Q: An aspartate at the start of a proline-rich loop marks this site on the target, 7,8-dihydroneopterin aldolase from Weeksellaceae.

The target sequence is: MISEIHLNNIKIYAYHGCLPEENLTGAWYVVNLRVEVDLTQAGKTDDLQHTINYADLSEIIHRRMKQKSNLLEKVCYDILAEIKNYSDQIEGAEIQLAKLDPPMPGNIESASVKMYQKFKPKIHF

The starting minibinder is: ERELDVRPERLGRDRYRDEYRYRFRYRFDDGRVLEAESYAERNRRSGRYSFNLYLNLPGRKPLYFYMNLSNLDRFLERVVRVFENLHAEDQ

Folding the sequences together gives this model.
């Protein structure tokens, strides 16, 4: 079975950016997360122990977004690393982080970074 | 009570844009007042705004912020956040 968990359109106000004024004004961000996980046992048993807690994934995202960074790439990289460490059941994850109304000329409604990482299986000796 | 006072002034209009000046005054619970002003252009075709916000606070270098936003309400939200963040830094 190929299965995924999605957290869609998480809207968060945060203060990322290289410019000092960005760190004062902030901006709205939209986060989309997709995690790859085998949900066969959760589907068979109706047991929460066999799935990933959406609230924990949301907390990882919110906690990291509260910490200012210069680059959205750094934020995305760190969130993927925390998701990897959260559970061995997660086989990969994709995050998209969009900054709304970026401080640039033109009719640009958002600028975004998307990152995907396939996680290596843990090997126990 | 914390409230943002906004005084708009229309500066002009041409084929492509509307021009405004906004003057801001924000009072904090401790009686401190911060002021700012912004030049603004509204693109008549897209409806989007560009704002150049200026703050000149005693003991600080002048601060300038450029923003390109879909509407005035989003700008006002950001002005309040700038005032709040600056006030918090001084505490």
């Amino acid at each position: 079975m190929i299965s995924e968990i999605h957290l869609n359109n998480i809207k968060i106000y945060a203060y990322h950016g290289c410019l000092p004024e960005e760190n004062l004004t902030g901006a709205w961000y939209v986060v989309n997360l997709r995690v790859e996980v085998d949900l066969t046992q959760a589907g068979k048993t109706d047991d929460l122990q066999h799935t990933i807690n959406y609230a924990d994934l949301s907390e990882i995202i919110h906690r990291r977004m509260k910490q200012k960074s210069n680059l959205l790439e750094k934020v995305c990289y760190d969130i993927l690393a925390e998701i990897k460490n959260y559970s061995d059941q997660i086989e990969g994850a994709e995050i998209q982080l969009a900054k709304l109304d970026p401080p640039m000329p033109g009719n640009i409604e958002s600028a975004s970074v998307k990152m995907y990482q396939k996680f290596k299986p843990k090997i126990h000796f | 009570e914390r409230e943002l006072d906004v005084r708009p002034e229309r500066l002009g209009r041409d084929r492509y844009r509307d021009e405004y000046r906004y003057r801001f005054r924000y009072r904090f619970d401790d009686g401190r007042v911060l002021e700012a002003e912004s030049y603004a252009e509204r693109n008549r075709r897209s409806g989007r705004y560009s704002f150049n916000l200026y703050l000149n606070l005693p003991g600080r270098k002048p601060l300038y912020f450029y923003m390109n936003l879909s509407n005035l309400d989003r700008f006002l939200e950001r002005v309040v956040r700038v005032f709040e963040n600056l006030h918090a830094e001084d505490q």

How do they meet?

A: Binder R48 forms a salt bridge with that aspartate, target D101. A binder strand spanning residues 65 to 69 and a helix cover the loop and target L24 and T25. All structures and outcomes here are computed predictions, not measurements. Each mutant alters the parent, the best binder so far, and its mutations persist only if it becomes the new parent.

Q: Binder S46 grazes target N107, and binder L86 rests on target L24. Does S46L with L86A damage the interface?

A: Yes, predicted binding suffers badly, and no reliable bound arrangement emerges. Alanine may leave target L24 uncovered, but either mutation could be responsible.

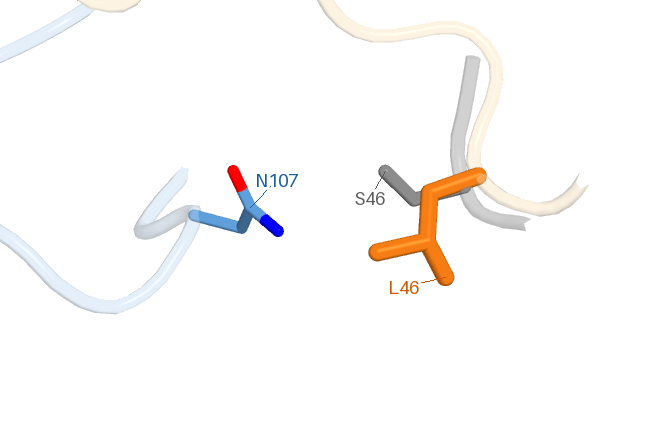
S46L beside target N107, with the old side chain gray, the new one orange and target residues blue. Dashes in these pictures mark polar contacts in a single prediction; the text goes by what most predictions agree on, which may be fewer bonds.

Q: Binder R48 also hydrogen-bonds to target N107, and binder N85 to the backbone of target L24. Does R48L with N85F weaken or strengthen the grip?

A: It weakens the modelled grip greatly, leaving the binder's placement uncertain. Neither hydrophobic side chain can supply those polar bonds, which may explain it.

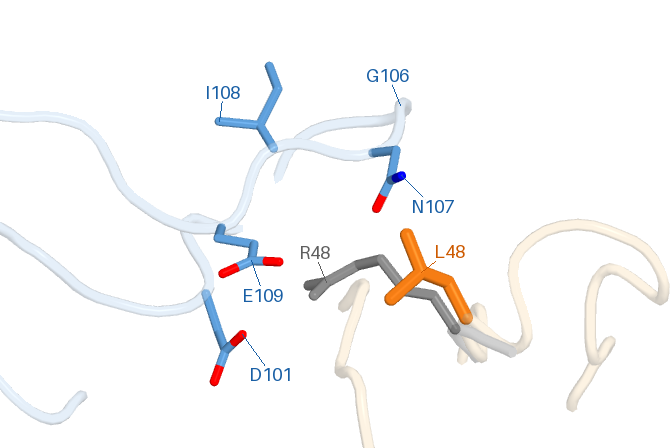
R48L laid onto the parent's pose, near target D101 and N107.

Q: Binder R48 and L69 both touch target D101. What's the outcome of R48K with L69F?

A: A predicted reduction in binding, without a dependable pose. Lysine keeps the charge but lacks arginine's forked hydrogen-bonding tip, and phenylalanine adds bulk. Either could matter.

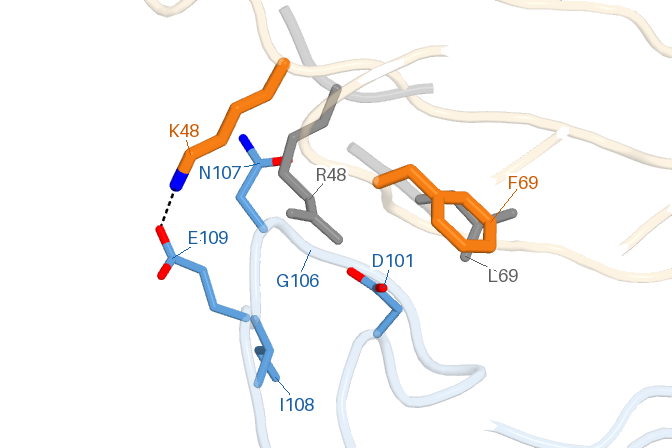
R48K and L69F with target D101 and G106 through E109.

Q: Binder F65 lies against target E21, L24 and T25. Does F65I improve recognition?

A: Yes, predicted recognition improves, and this becomes the parent. I65 keeps target E21 and T25 but gives up L24. A compact, beta-branched side chain probably suits the strand and fits better against the target helix.

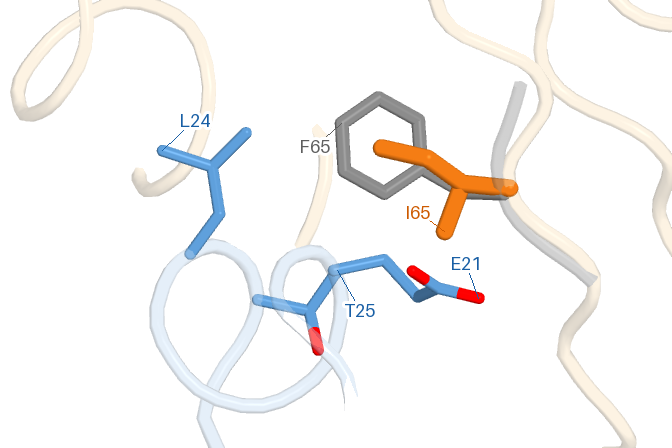
F65I with target E21, L24 and T25.

Q: Does L86A alone, shortening the leucine that meets target L24, damage the interface?

A: Yes, binding is expected to suffer, and the pose becomes doubtful. Alanine is probably too short to preserve the hydrophobic contact between the two leucines.

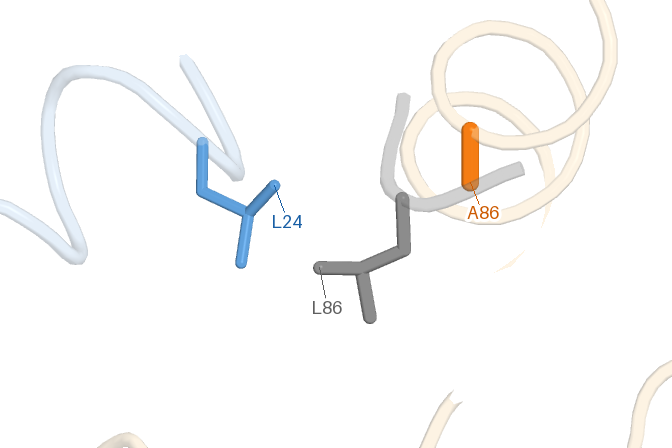
L86A with target L24.

Q: Binder L69 leans on target D101. Does L69V weaken or strengthen the grip?

A: It strengthens the predicted grip and is kept. V69 still touches target D101, which gains a hydrogen bond from the backbone of binder S70. Binder R78 adds contact with target A27 and a hydrogen bond to the target's L100 backbone. The smaller side chain may let its neighbours settle closer.

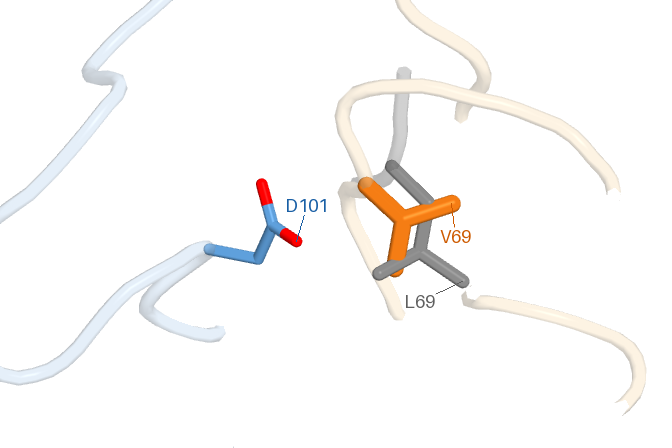
L69V with target D101.

Q: Binder I65 contacts target E21 and T25, while binder E89 just brushes target L24. What's the outcome of I65F with E89A?

A: A large reduction in computed binding. F65 regains target L24, A89 has no lasting contact, and binder R81 loses its hydrogen bond to target Y15. The ring may displace the binder's helix, though E89A could contribute.

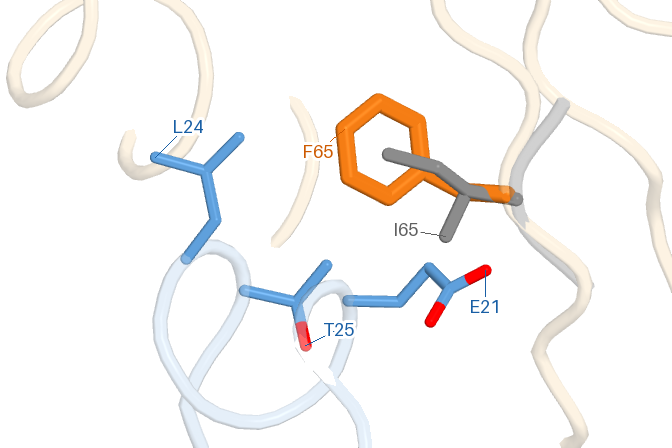
I65F with target E21, L24 and T25.

Q: Binder N68 skims target D101, P102, M104 and P105, and binder I65 sits on target E21 and T25. Does I65R with N68W improve recognition?

A: No, predicted recognition worsens sharply, with no trustworthy complex. Arginine might seem a partner for target E21, but it may bury charge where packing is needed, and tryptophan may crowd the loop.

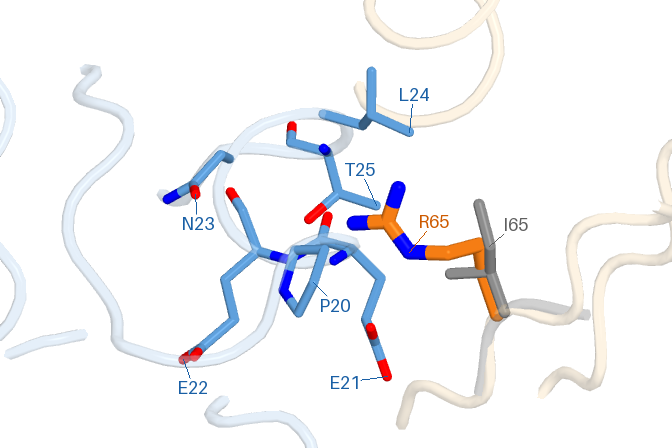
I65R laid onto the parent's pose, with target P20 through T25.

Q: Binder M67 touches target T25, and binder E77 lies against target W28 and hydrogen-bonds to it. Does M67N with E77D damage the interface?

A: Yes, modelled binding suffers heavily, and the binder has no clear placement. Both side chains shorten, so either may fall short of its partner.

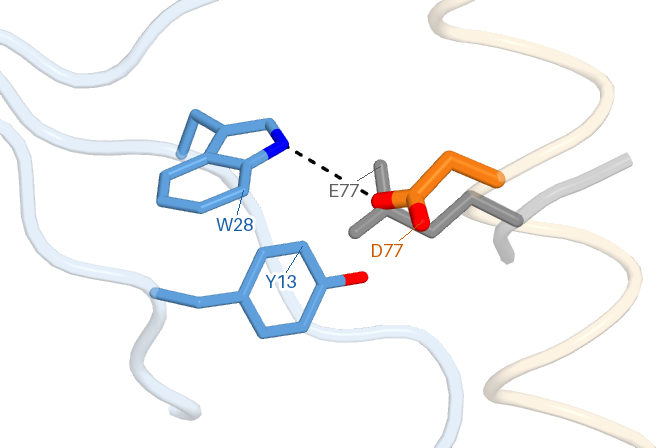
E77D with target Y13 and W28.

Q: Binder R48 now pairs with target D101, touches the target's N107 and E109, and hydrogen-bonds to its I108 backbone. Does R48D weaken or strengthen the grip?

A: It weakens the predicted grip severely, leaving no credible pose. Reversing the charge probably turns attraction to target D101 into repulsion.

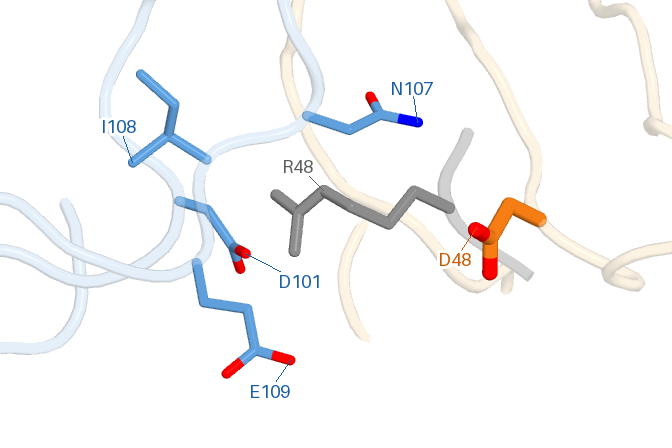
R48D with target D101, N107, I108 and E109.

Q: Binder I65 covers target E21 and T25, and binder L86 covers target L24. What's the outcome of I65K with L86Y?

A: A large predicted reduction, with the contacts unresolved. As with arginine, charge at position 65 may be unwelcome, but tyrosine's bulk is another candidate.

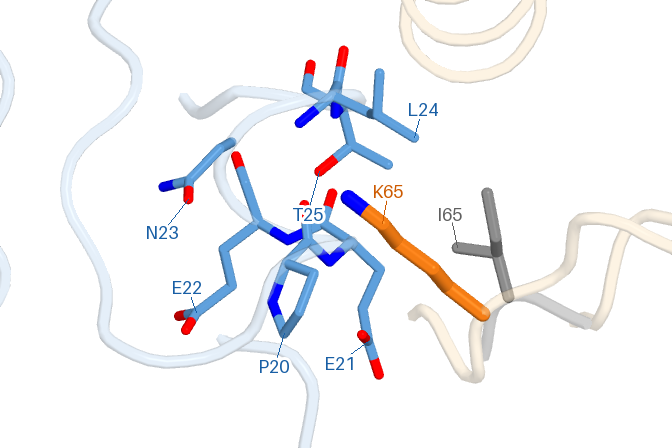
I65K laid onto the parent's pose, with target P20 through T25.

Q: Binder L34 and S50 sit on strands, neither in steady contact with the target. Does L34W with S50T improve recognition?

A: Yes, computed recognition improves, and both join the parent. Neither new residue engages the target, but binder N68 gains hydrogen bonds to the backbone of target M104 and G106. The effect looks indirect, perhaps through a steadier sheet, and neither mutation can be credited alone.

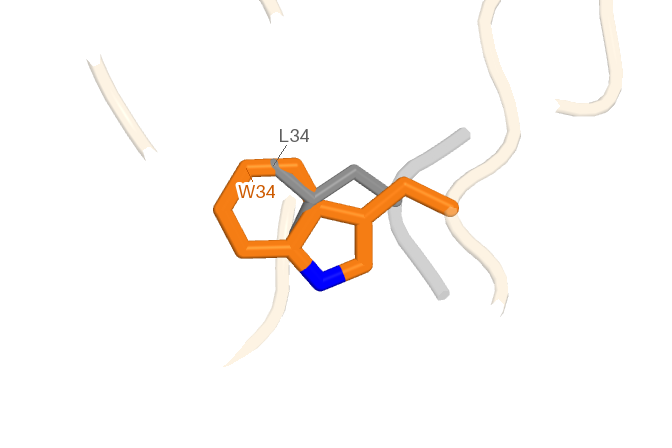
L34W, with no target residue near enough to draw.

Q: Binder R81 lies on target Y13 and hydrogen-bonds to target Y15, while binder L86 meets target L24. Does R81K with L86F damage the interface?

A: Yes, predicted binding suffers greatly. K81 keeps target Y13 but loses the bond to Y15. F86 still reaches target L24, while binder V82 no longer does. Lysine may lack the reach, and the ring may disturb nearby packing.

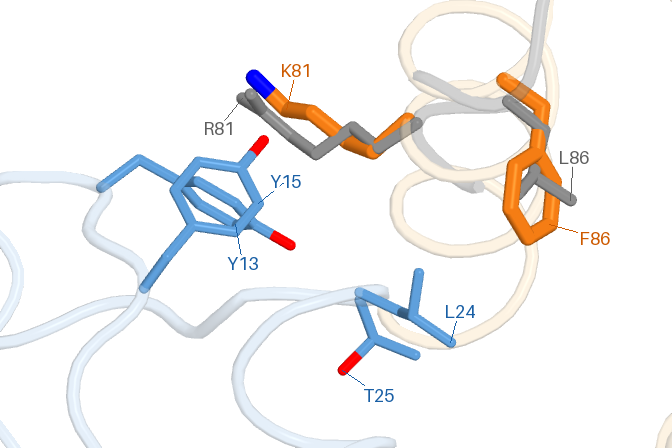
R81K and L86F with target Y13, Y15, L24 and T25.

Q: Binder T50 has no lasting target contact, and binder V69 touches target D101. Does T50S with V69F weaken or strengthen the grip?

A: It weakens the modelled grip drastically, and the pose is unreliable. Both mutants carrying F69 lose ground, which suggests limited room there, although each has a second mutation.

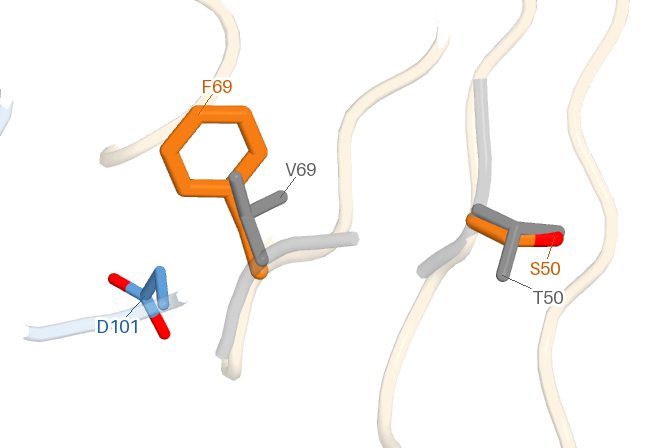
V69F and T50S with target D101.

Q: Binder R48 holds target D101, N107 and the I108 backbone. What's the outcome of R48V?

A: A large reduction in predicted binding. V48 retains only target N107. Binder Y66 also loses target P103 and M104, and binder N68 its bond to target G106, although binder N85 gains one to target Y15. Arginine probably anchors the whole loop against the binder.

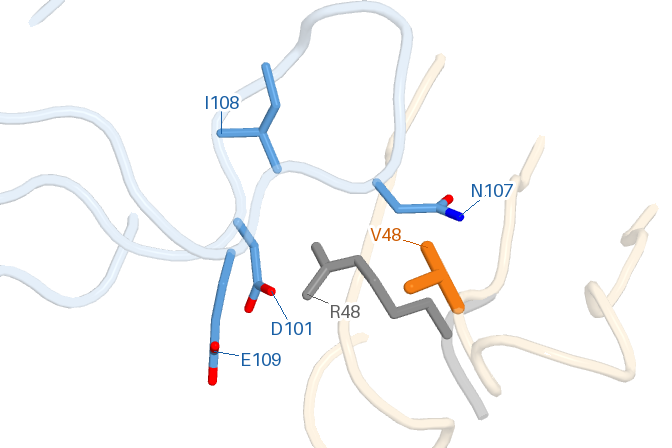
R48V with target D101, N107, I108 and E109.

Q: Binder S70, in a loop, bonds to target D101 through its backbone, while binder H87, in the helix, has no steady target contact. Does S70K with H87Y improve recognition?

A: Yes, predicted recognition improves, and both are kept. K70 preserves the backbone bond, Y87 makes no lasting contact, and binder R74 stops touching target W28. These contacts don't explain the gain, though positive charge near target D101 might help.

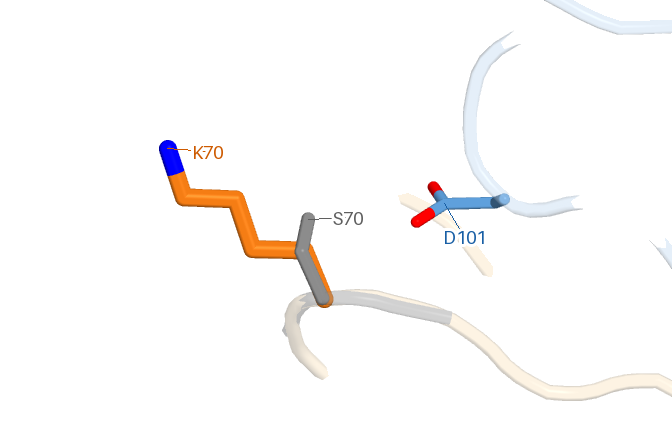
S70K with target D101.

Q: Binder I65 still rests against target E21 and T25. Does I65F alone damage the interface?

A: Yes, binding is expected to suffer badly. F65 keeps both contacts and adds target L24, so touching more residues need not help. Isoleucine's shape probably fits better, consistent with the earlier swaps here.

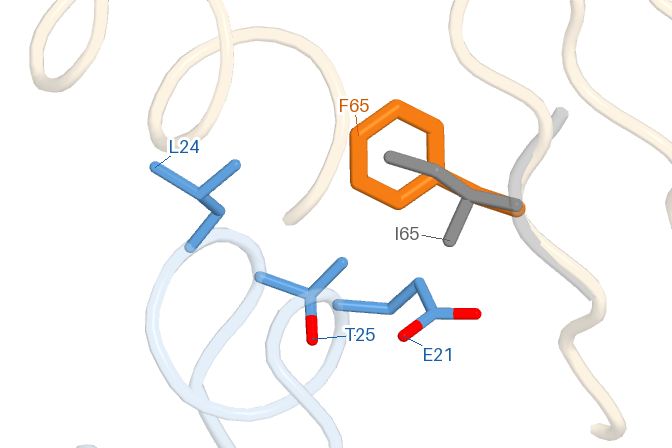
I65F beside target E21, L24 and T25.

Q: Which design comes out best overall?

A: The one carrying L34W, S50T, F65I, L69V, S70K and H87Y. It is predicted to bind far better than the start, with a confidently modelled interface.

Its sequence is: ERELDVRPERLGRDRYRDEYRYRFRYRFDDGRVWEAESYAERNRRSGRYTFNLYLNLPGRKPLYIYMNVKNLDRFLERVVRVFENLYAEDQ

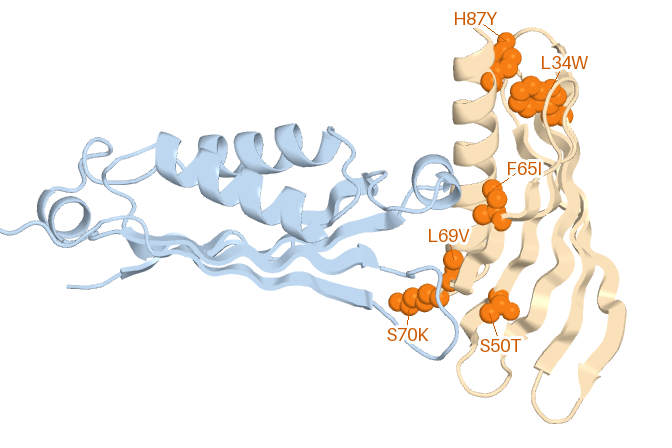
The final complex, with the target pale blue, the binder pale orange and side chains that differ from the start as orange spheres.

Q: What does this target want from a binder?

A: The predictions favor surrounding target D101 with positive charge and hydrogen-bond donors. In the binder, that means arginine at 48 above all, with a compact valine at 69, the backbone at 70 and a salt bridge from R74. Binder Y66 and N68 hold the adjoining target loop through packing and hydrogen bonds.

Around target L24 and T25, they favor hydrophobic side chains of moderate size: isoleucine at binder position 65 and leucine at 86, alongside M67 and V82. Long polar side chains complete the interface, with binder E77 reaching target W28, binder R81 reaching target Y13 and Y15, and binder R78 bonding to the target backbone. None of these three is varied alone, and the benefits of L34W with S50T and of S70K with H87Y appear only as pairs.

The predictions argue against an acidic or small hydrophobic residue at binder position 48, phenylalanine at 65 and alanine at 86. Less firmly, because the mutations come paired, they also disfavor positive charge at 65, aromatic rings at 68, 69 or 86, and shorter side chains at 67, 77 or 81.